# Antibody mutations against a DUF4442 domain-containing protein

An asparagine on a short helix sits in the middle of this site on a DUF4442 domain-containing protein, with a methionine-rich patch to one side and charged residues to the other. The binder is an antibody Fv. All structures and changes in binding here come from computation, with nothing measured.

Target: MDAREMVKASMVNMVPFARELGVELTEVGDGSAAGRLALNDGIKNHIGTMHAGAMFTLGETVSGGASSGTFAEQLMSIRPLAAQATIRYLKIAKGDLTATAKTSDSGDVLRDRLAADGKVMFTVSVAIMDETGEEVAAMSVDWSVKKL

Starting antibody: VH: QVQLQESGPGLVKPSETLSLTCTVSGGLKNPFFLYLGWIRQPPGKGLEWIGSIYLTGSSYYNPSLKSRVTISVDTSKNQFSLKMNSMTAADTAVYYCARESPYPKDKKSRYGSYYIDYWGQGTLVTVSS VL: QSALTQPPSVSGAPGQRVAISCTGSSANIRRGSDFHWYQQLPRTAPKLLIYGDDERASGVPDRFSGSQSGTSASLVITGLQPEDEADYFCQSEENSYQHSVFGTGTKVTVL

Structure prediction before any mutation:
């Protein structure tokens, strides 16, 4: 199993909060990731739609997938931190959600900067879509990755 | 090929502390996700999960044993260890170390889980005067 | 003792079908938890047999199959062979915090 398949299979299992909500990573690539969160009774808000905190957790988790996918071969030798996240809630979400994430630069550029400087900062953009195909939230997550 | 090898004393006196080490060889391409466990089996009896640990240090313990068990890792040696305080005759068992593999969340698996894909050969620990 | 109960023993003649239950309660086993199965031949360490309820481990013949319903699971051996004489343990999670639990174990005897 290659390193990015290990991120996809293992990351959510390691994060009890995301695991409890039912977050799934569906793709992990070089500077990219995708995920899914099925609506269930435990993550509803008071009107029966997806809780805003669950939407944030989906997006934050998928952004972590994109970051970990970029550095998948060296996870034991780095310290990643999400320094800041911004989310805009655009529409009331209908049903199950999907999220797609992409890093601000290519994985090669980010890895080269980490090697050269011992640290790198970058942004991960996340689009959250509902089951009707509408974008219901947009996230930006600023990551800081340092060599240990 | 992944191999796990338990090492430690085969005999422990009552009230003393058991200390076991497991050395993991092969298959360690991405140790960040390595999830390692200890299981025991009293002679002629069933399997009891003791606890598991990620190589990052995050650990989970069987609630009935938690007050007297510590699992730790040494990433520099590809080893993890079990310490169990206050041993009694009831703790006589074969002790196994194990590597756990993720079964991820999908449409069928509501939460994901871990299964043991490699077991050590086991080491008998007898608690006797 | 264990949140997962198995019959202590089952038996069958060569070629027959045997089934091993693994019964959990909703008090201890969450719905949607996965079940995994291990075979332990005499005087050996356990080996993975079935994972994710119904996936066979590498090298496991298709006469072994698993299923899950609610908080319980079943292992079925068809075409029973003498080498299947062993102890079989199910495994799942107790509660939601990765507290692993093994079933009480079942000895399969081939008559």
């Amino acid at each position: 199993m290659d390193a990015r398949e290990m991120v996809k299979a293992s990351m959510v299992n390691m994060v009890p909060f995301a695991r409890e909500l039912g977050v799934e990573l569906t793709e992990v690539g070089d500077g990219s990731a995708a995920g899914r969160l099925a609506l269930n009774d435990g993550i509803k808000n008071h009107i029966g739609t997806m809780h805003a905190g669950a939407m944030f957790t989906l997006g934050e988790t998928v952004s972590g997938g994109a970051s970990s996918g970029t550095f998948a071969e060296q996870l034991m030798s780095i310290r990643p931190l999400a320094a800041q996240a911004t989310i805009r809630y655009l529409k009331i979400a209908k049903g199950d959600l999907t999220a797609t994430a992409k890093t601000s630069d290519s994985g090669d550029v980010l890895r080269d900067r980490l090697a050269a400087d011992g640290k790198v900062m970058f942004t991960v953009s996340v689009a959250i879509m509902d089951e009707t195909g509408e974008e219901v939230a947009a996230m930006s997550v600023d990551w800081s990755v340092k060599k240990l | 090929q992944v191999q796990l090898q338990e090492s430690g004393p085969g005999l422990v006196k009552p009230s003393e502390t058991l200390s076991l080490t497991c050395t993991v060889s092969g298959g360690l391409k991405n140790p960040f996700f390595l999830y390692l466990g200890w299981i025991r089996q009293p002679p002629g009896k069933g399997l009891e999960w003791i606890g598991s640990i990620y190589l990052t240090g995050s650990s989970y313990y069987n609630p009935s044993l938690k007050s007297r068990v510590t699992i730790s890792v040494d990433t520099s040696k590809n080893q993890f260890s079990l310490k169990m305080n206050s041993m009694t005759a009831a703790d006589t068992a074969v002790y196994y170390c194990a590597r756990e593999s993720p079964y991820p969340k999908d449409k069928k698996s509501r939460y994901g889980s871990y299964y043991i894909d490699y077991w050590g050969q086991g080491t008998l620990v007898t608690v006797s005067s | 003792q264990s949140a997962l109960t198995q019959p202590p023993s089952v038996s069958g003649a060569p070629g027959q079908r045997v089934a091993i239950s693994c019964t959990g309660s909703s008090a201890n086993i969450r719905r949607g938890s996965d079940f995994h199965w291990y075979q332990q031949l005499p005087r050996t360490a356990p080996k993975l047999l079935i994972y994710g309820d119904d996936e066979r481990a590498s090298g496991v013949p298709d006469r072994f199959s698993g299923s899950q319903s609610g908080t319980s699971a079943s292992l079925v051996i068809t075409g029973l062979q003498p080498e299947d004489e062993a102890d079989y343990f199910c495994q799942s999670e107790e509660n939601s915090y990765q507290h692993s639990v093994f079933g009480t174990g079942t000895k399969v005897t081939v008559l």

Antibody residues carry HC (heavy chain) or LC (light chain) and are numbered sequentially along each chain; unprefixed residues are the target's. In the starting model, that asparagine, N13, meets HC Y54, HC S113 and HC Y114. HC F32 and HC F33 cover the hydrophobic patch, while LC E93 and LC R30 form salt bridges with R19 and E20, respectively. Each variant is built on the current lead, initially this antibody, and compared with it.

## HC S113->H and HC Y114->M

Together, HC S113->H and HC Y114->M are predicted to weaken binding sharply. These CDR-H3 neighbours both contact N13, the serine through a backbone hydrogen bond and the tyrosine through packing. The variant cannot be placed reliably on the target. Histidine may crowd the loop, but the two effects are inseparable.

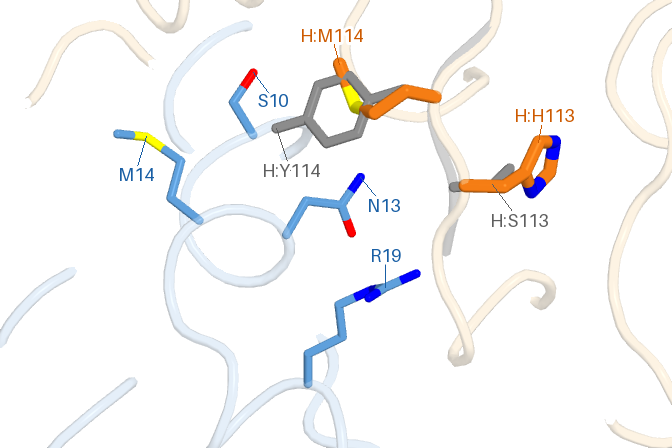
HC S113->H and HC Y114->M near N13 and R19, with old side chains gray, new ones orange and target residues blue. In every panel, a dashed line is a polar contact in that particular model; the text follows the consensus of the predictions, so the two can differ.

## HC F33->Y and HC P102->E

A large loss of binding is predicted for HC F33->Y with HC P102->E. HC F33, in CDR-H1, lies against M6, V7, S10, M14 and L75, while the CDR-H3 proline only grazes A9, S10 and N13. No trustworthy complex emerges. Either a hydroxyl in greasy surroundings or a less rigid loop could be responsible.

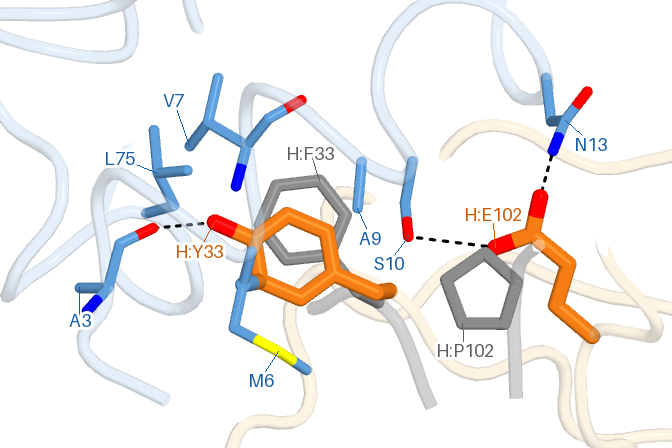
HC F33->Y and HC P102->E beside M6, V7, S10 and L75.

## HC F33->T and LC Q98->D

Pairing HC F33->T with LC Q98->D is predicted to weaken binding severely. Threonine is probably too short to fill the ring's place, and aspartate adds a charge where the CDR-L3 glutamine brushes N13 and R19. The pose becomes too uncertain to assign blame.

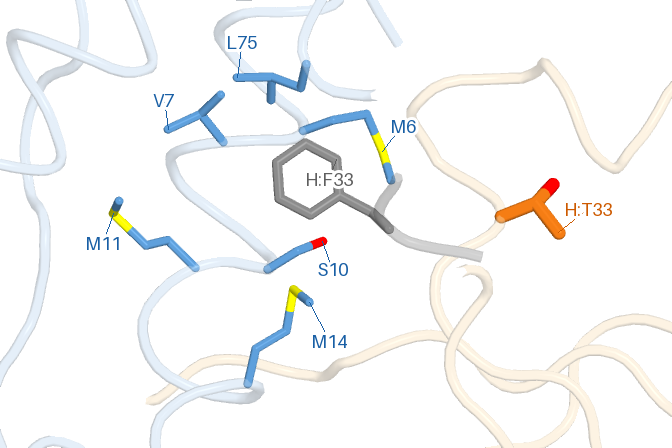
HC F33->T among M6, V7, M14 and L75.

## HC Y111->Q and LC S96->R

HC Y111->Q plus LC S96->R is predicted to strengthen binding. The CDR-H3 tyrosine rested on E20 and made a backbone hydrogen bond to R19; the glutamine instead lies against the strand residue E24 and bonds to it through the backbone. The new arginine has no stable partner, where serine skimmed R19 and E20.

The whole antibody shifts, too. HC Y54 trades its hydrogen bond to the N13 backbone for one to the side chain, and HC T56 reaches M14, while HC P104 leaves A9 and HC K105 leaves G22. The gain may reflect this reseating, and the pair becomes the current lead.

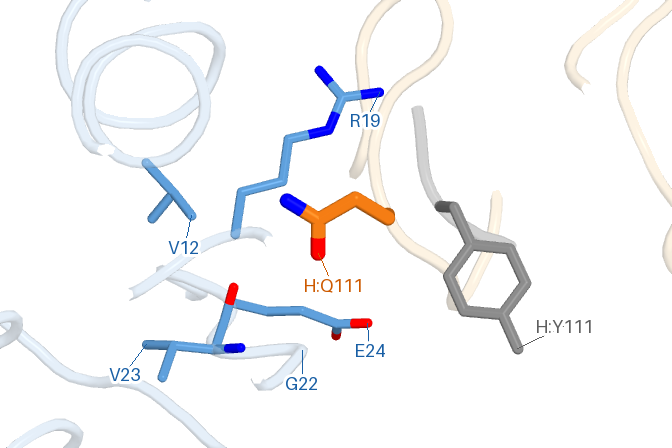
HC Y111->Q near R19, G22 and E24.

## HC F33->L

On its own, HC F33->L is predicted to weaken binding drastically. The ring's contacts with M6, V7, S10, M14 and L75 give way to an unreliable model. Since leucine is also hydrophobic, the patch seems to need phenylalanine's size and flat shape.

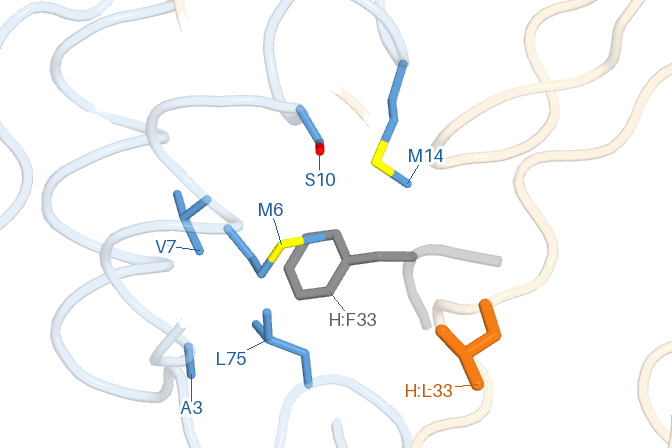
HC F33->L facing M6, V7, S10, M14 and L75.

## HC F33->Y and HC K105->A

Predicted binding falls steeply with HC F33->Y and HC K105->A. The lysine has no persistent target contact in the current lead, so suspicion falls on tyrosine, whose hydroxyl may not fit the hydrophobic patch. That remains an inference, since the mutation is never tested alone and the pose is unresolved.

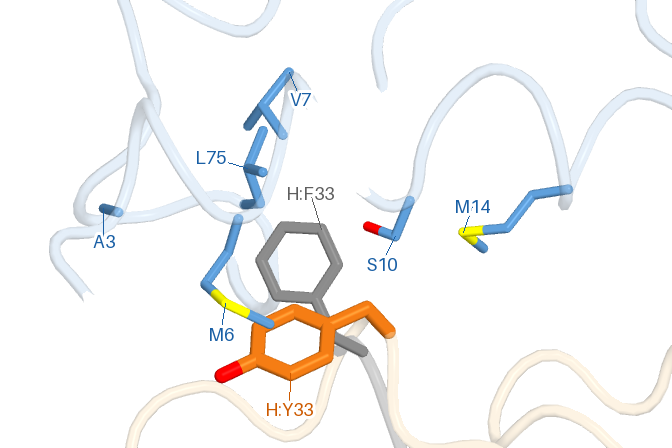
HC F33->Y with M6, V7, M14 and L75.

## HC Y114->T and LC Q98->G

The combination of HC Y114->T and LC Q98->G is predicted to strengthen binding. Threonine only brushes N13, where tyrosine packed against it. Glycine loses the backbone hydrogen bond that LC Q98 now makes to R19, staying lightly in touch with N13 and R19. Elsewhere, LC Y97 settles against E20 and HC Y60 leaves R19. These contacts do not readily explain a gain, though smaller residues may let the loops sit better. Both mutations are carried forward.

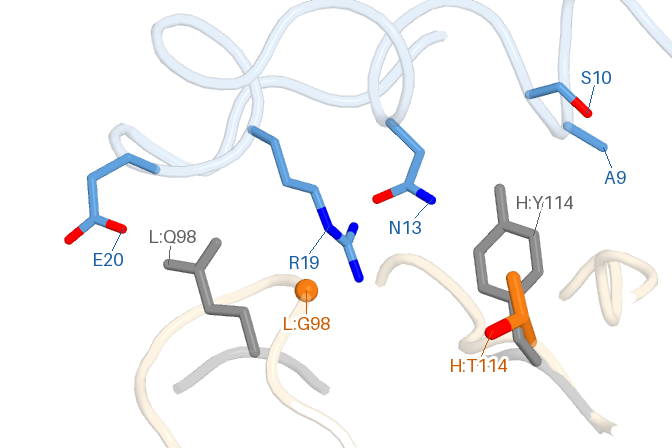
HC Y114->T and LC Q98->G around N13, R19 and E20.

## HC F32->M and HC Y60->E

HC F32->M with HC Y60->E is predicted to weaken binding greatly. HC F32 covers M14, L75 and M76. HC Y60, in CDR-H2, hydrogen-bonds to N13's side chain and backbone and lies against N13 and P16. Two well-engaged rings go at once, and no dependable pose remains.

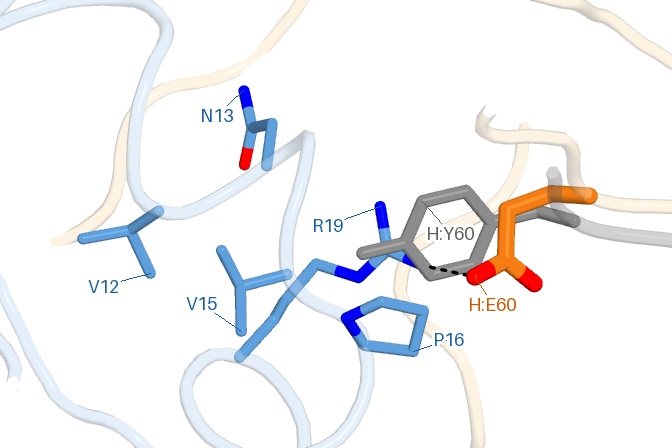
HC Y60->E next to N13, P16 and R19.

## HC F32->M and HC Y60->I

Combining HC F32->M with HC Y60->I also brings a large predicted loss. Isoleucine avoids glutamate's charge but cannot replace the hydroxyl's hydrogen bonding to N13, and flexible methionine may cover the patch less well than a ring. With the placement again uncertain, either could be the cause.

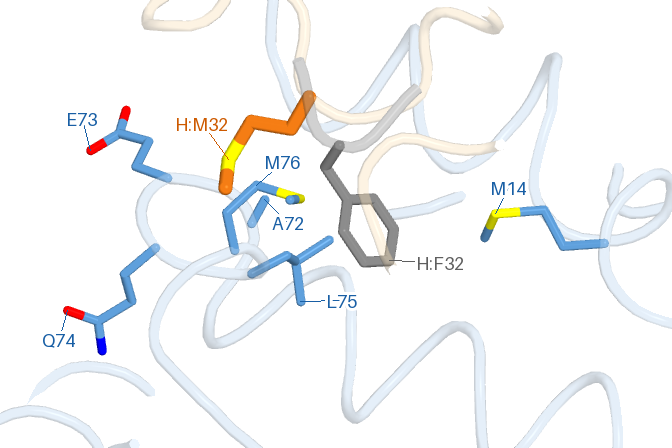
HC F32->M beside M14, L75 and M76.

## HC Y35->W and HC T56->S

The variant carrying HC Y35->W and HC T56->S is predicted to bind far more weakly. Tryptophan adds bulk where the CDR-H1 tyrosine just reaches N13, and serine removes a methyl from the CDR-H2 residue lying on M14. Crowding and lost packing are both plausible, but the complex is too poorly defined to tell.

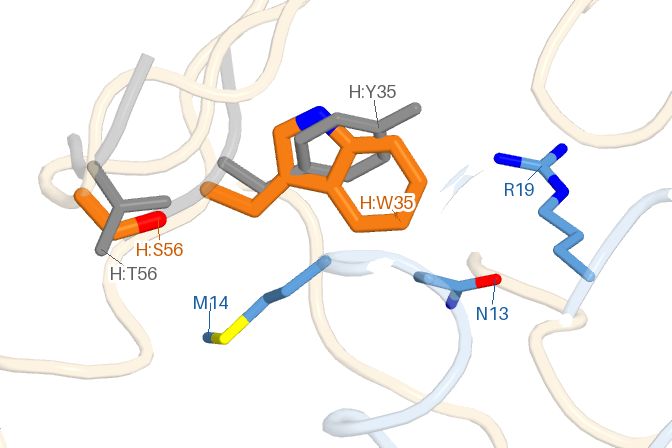
HC Y35->W and HC T56->S near N13 and M14.

## HC Q111->Y and LC R96->K

HC Q111->Y with LC R96->K leaves predicted binding about the same. The restored tyrosine meets R19 and G22, where glutamine met R19 and E24, and lysine drops the contact arginine has by now made with E20. HC S58 gains P16 and HC Y60 regains R19, but HC R110 nears the like-charged R36. These changes may cancel, and the glutamine seems replaceable here. The current lead stays.

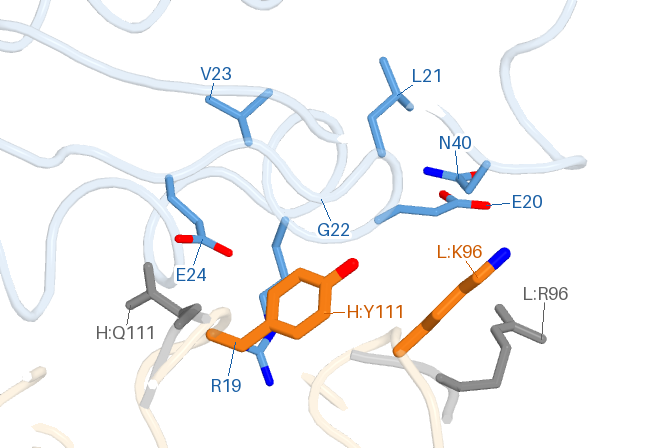
HC Q111->Y and LC R96->K near R19, E20, G22 and E24.

## HC D106->V

The single mutation HC D106->V is predicted to weaken binding profoundly. This CDR-H3 aspartate forms a salt bridge with K8, though it also sits near the like-charged E5. Valine removes both interactions and leaves no credible pose. The bridge may outweigh the repulsion, or aspartate may help shape the loop.

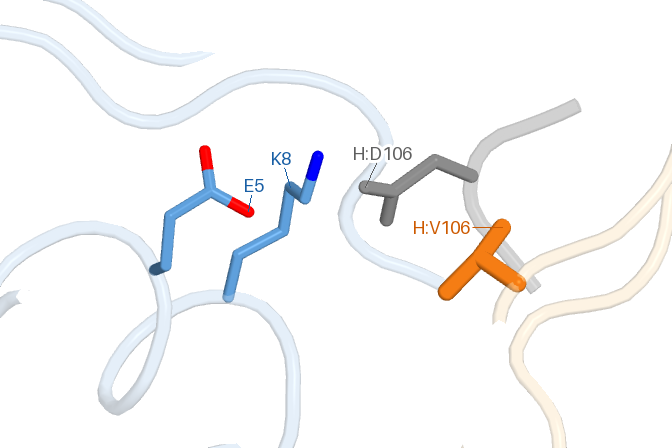
HC D106->V alongside E5 and K8.

## HC F32->K and HC R110->P

For HC F32->K with HC R110->P, the prediction is much weaker binding. Lysine brings a charge to the greasy surface of M14, L75 and M76. The arginine scarcely reaches E24, but proline could distort CDR-H3. Without a reliable model of the complex, both remain suspects.

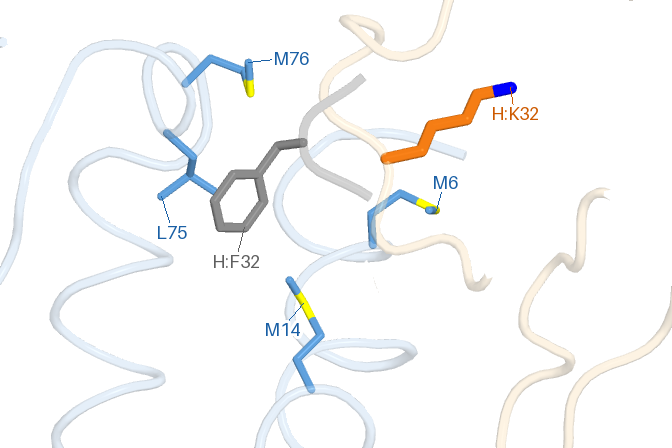
HC F32->K by M14, L75 and M76.

## HC Y54->F and HC L55->I

Little change in binding is predicted from HC Y54->F and HC L55->I. In CDR-H2, phenylalanine keeps the packing on N13 and M14 but loses the hydrogen bond to N13, and isoleucine lets go of M76. Neither lost contact appears essential. The variant is not adopted.

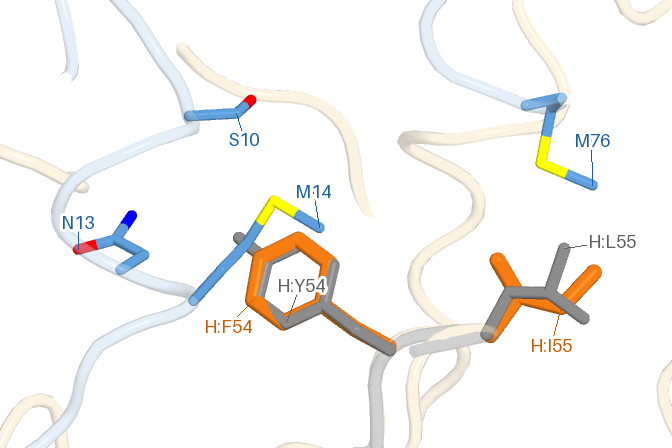
HC Y54->F and HC L55->I near N13, M14 and M76.

## LC Y97->R

LC Y97->R alone is predicted to strengthen binding. Where the CDR-L3 tyrosine lay only against E20, arginine runs along R19, E20 and G22 and hydrogen-bonds to the E20 backbone. Its reach and donor groups probably suit the exposed carbonyl at this helix end; no salt bridge appears. This variant becomes the current lead.

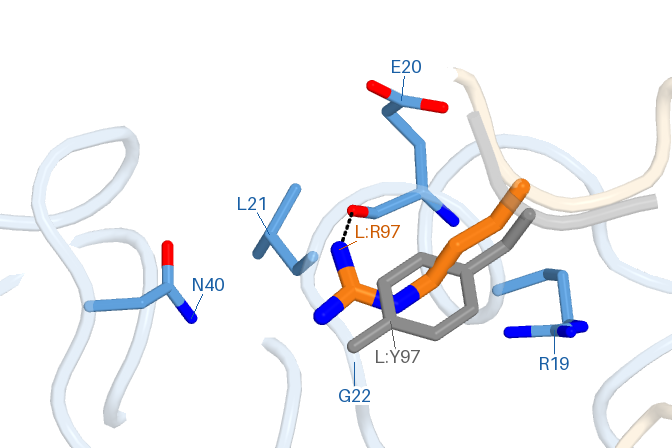
LC Y97->R along R19, E20 and G22.

## HC S58->L

HC S58->L is predicted to weaken binding. The CDR-H2 serine touches M14 and hydrogen-bonds to its backbone. Leucine packs against M14 and P16 but loses that bond, while HC Y54 and HC Y60 lose their hydrogen bonds to the N13 side chain and HC Y60 its packing there. A new bond from LC R96 to the E20 backbone evidently does not compensate. The extra bulk probably disturbs CDR-H2, and serine stays.

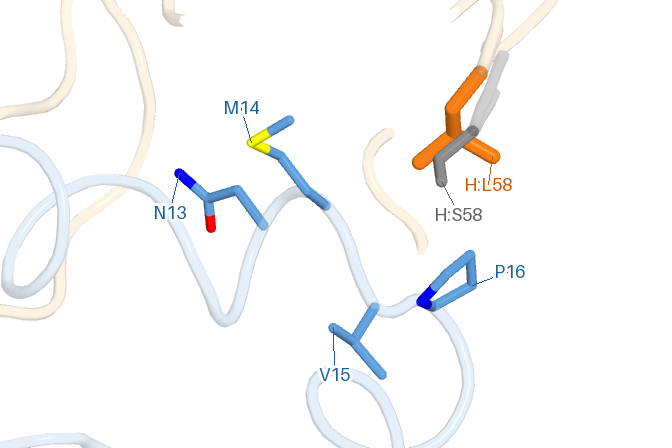
HC S58->L beside N13, M14 and P16.

## What this target wants

The best design carries HC Y111->Q, HC Y114->T, LC S96->R, LC Y97->R and LC Q98->G. It is predicted to bind far more strongly than the starting antibody, with a confidently modelled interface.

Its sequence: VH: QVQLQESGPGLVKPSETLSLTCTVSGGLKNPFFLYLGWIRQPPGKGLEWIGSIYLTGSSYYNPSLKSRVTISVDTSKNQFSLKMNSMTAADTAVYYCARESPYPKDKKSRQGSTYIDYWGQGTLVTVSS VL: QSALTQPPSVSGAPGQRVAISCTGSSANIRRGSDFHWYQQLPRTAPKLLIYGDDERASGVPDRFSGSQSGTSASLVITGLQPEDEADYFCQSEENRRGHSVFGTGTKVTVL

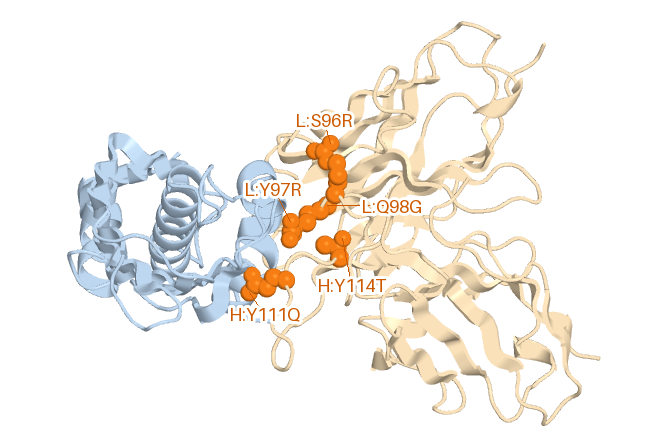
The whole final complex, with the target pale blue, the antibody pale orange and mutated side chains as orange spheres.

On the hydrophobic patch of M6, V7, M14, L75 and M76, the predictions favor phenylalanine at HC 33 and probably at HC 32, which is only ever changed alongside another position. Around N13 and M14, they favor a small hydrogen-bonding serine at HC 58, a ring at HC 54 with its hydroxyl optional and, less certainly, tyrosine at HC 60.

On the charged side, the modelled interface keeps LC E93 paired with R19 and gains from a long donor, arginine, at LC 97. HC Q111 lies along E24 and L25, although tyrosine can serve too, and small residues at HC 114 and LC 98 are favored as a pair. The predictions argue against replacing the CDR-H1 phenylalanines, adding bulk at HC 58 or swapping the aspartate at HC 106 for a hydrophobic residue.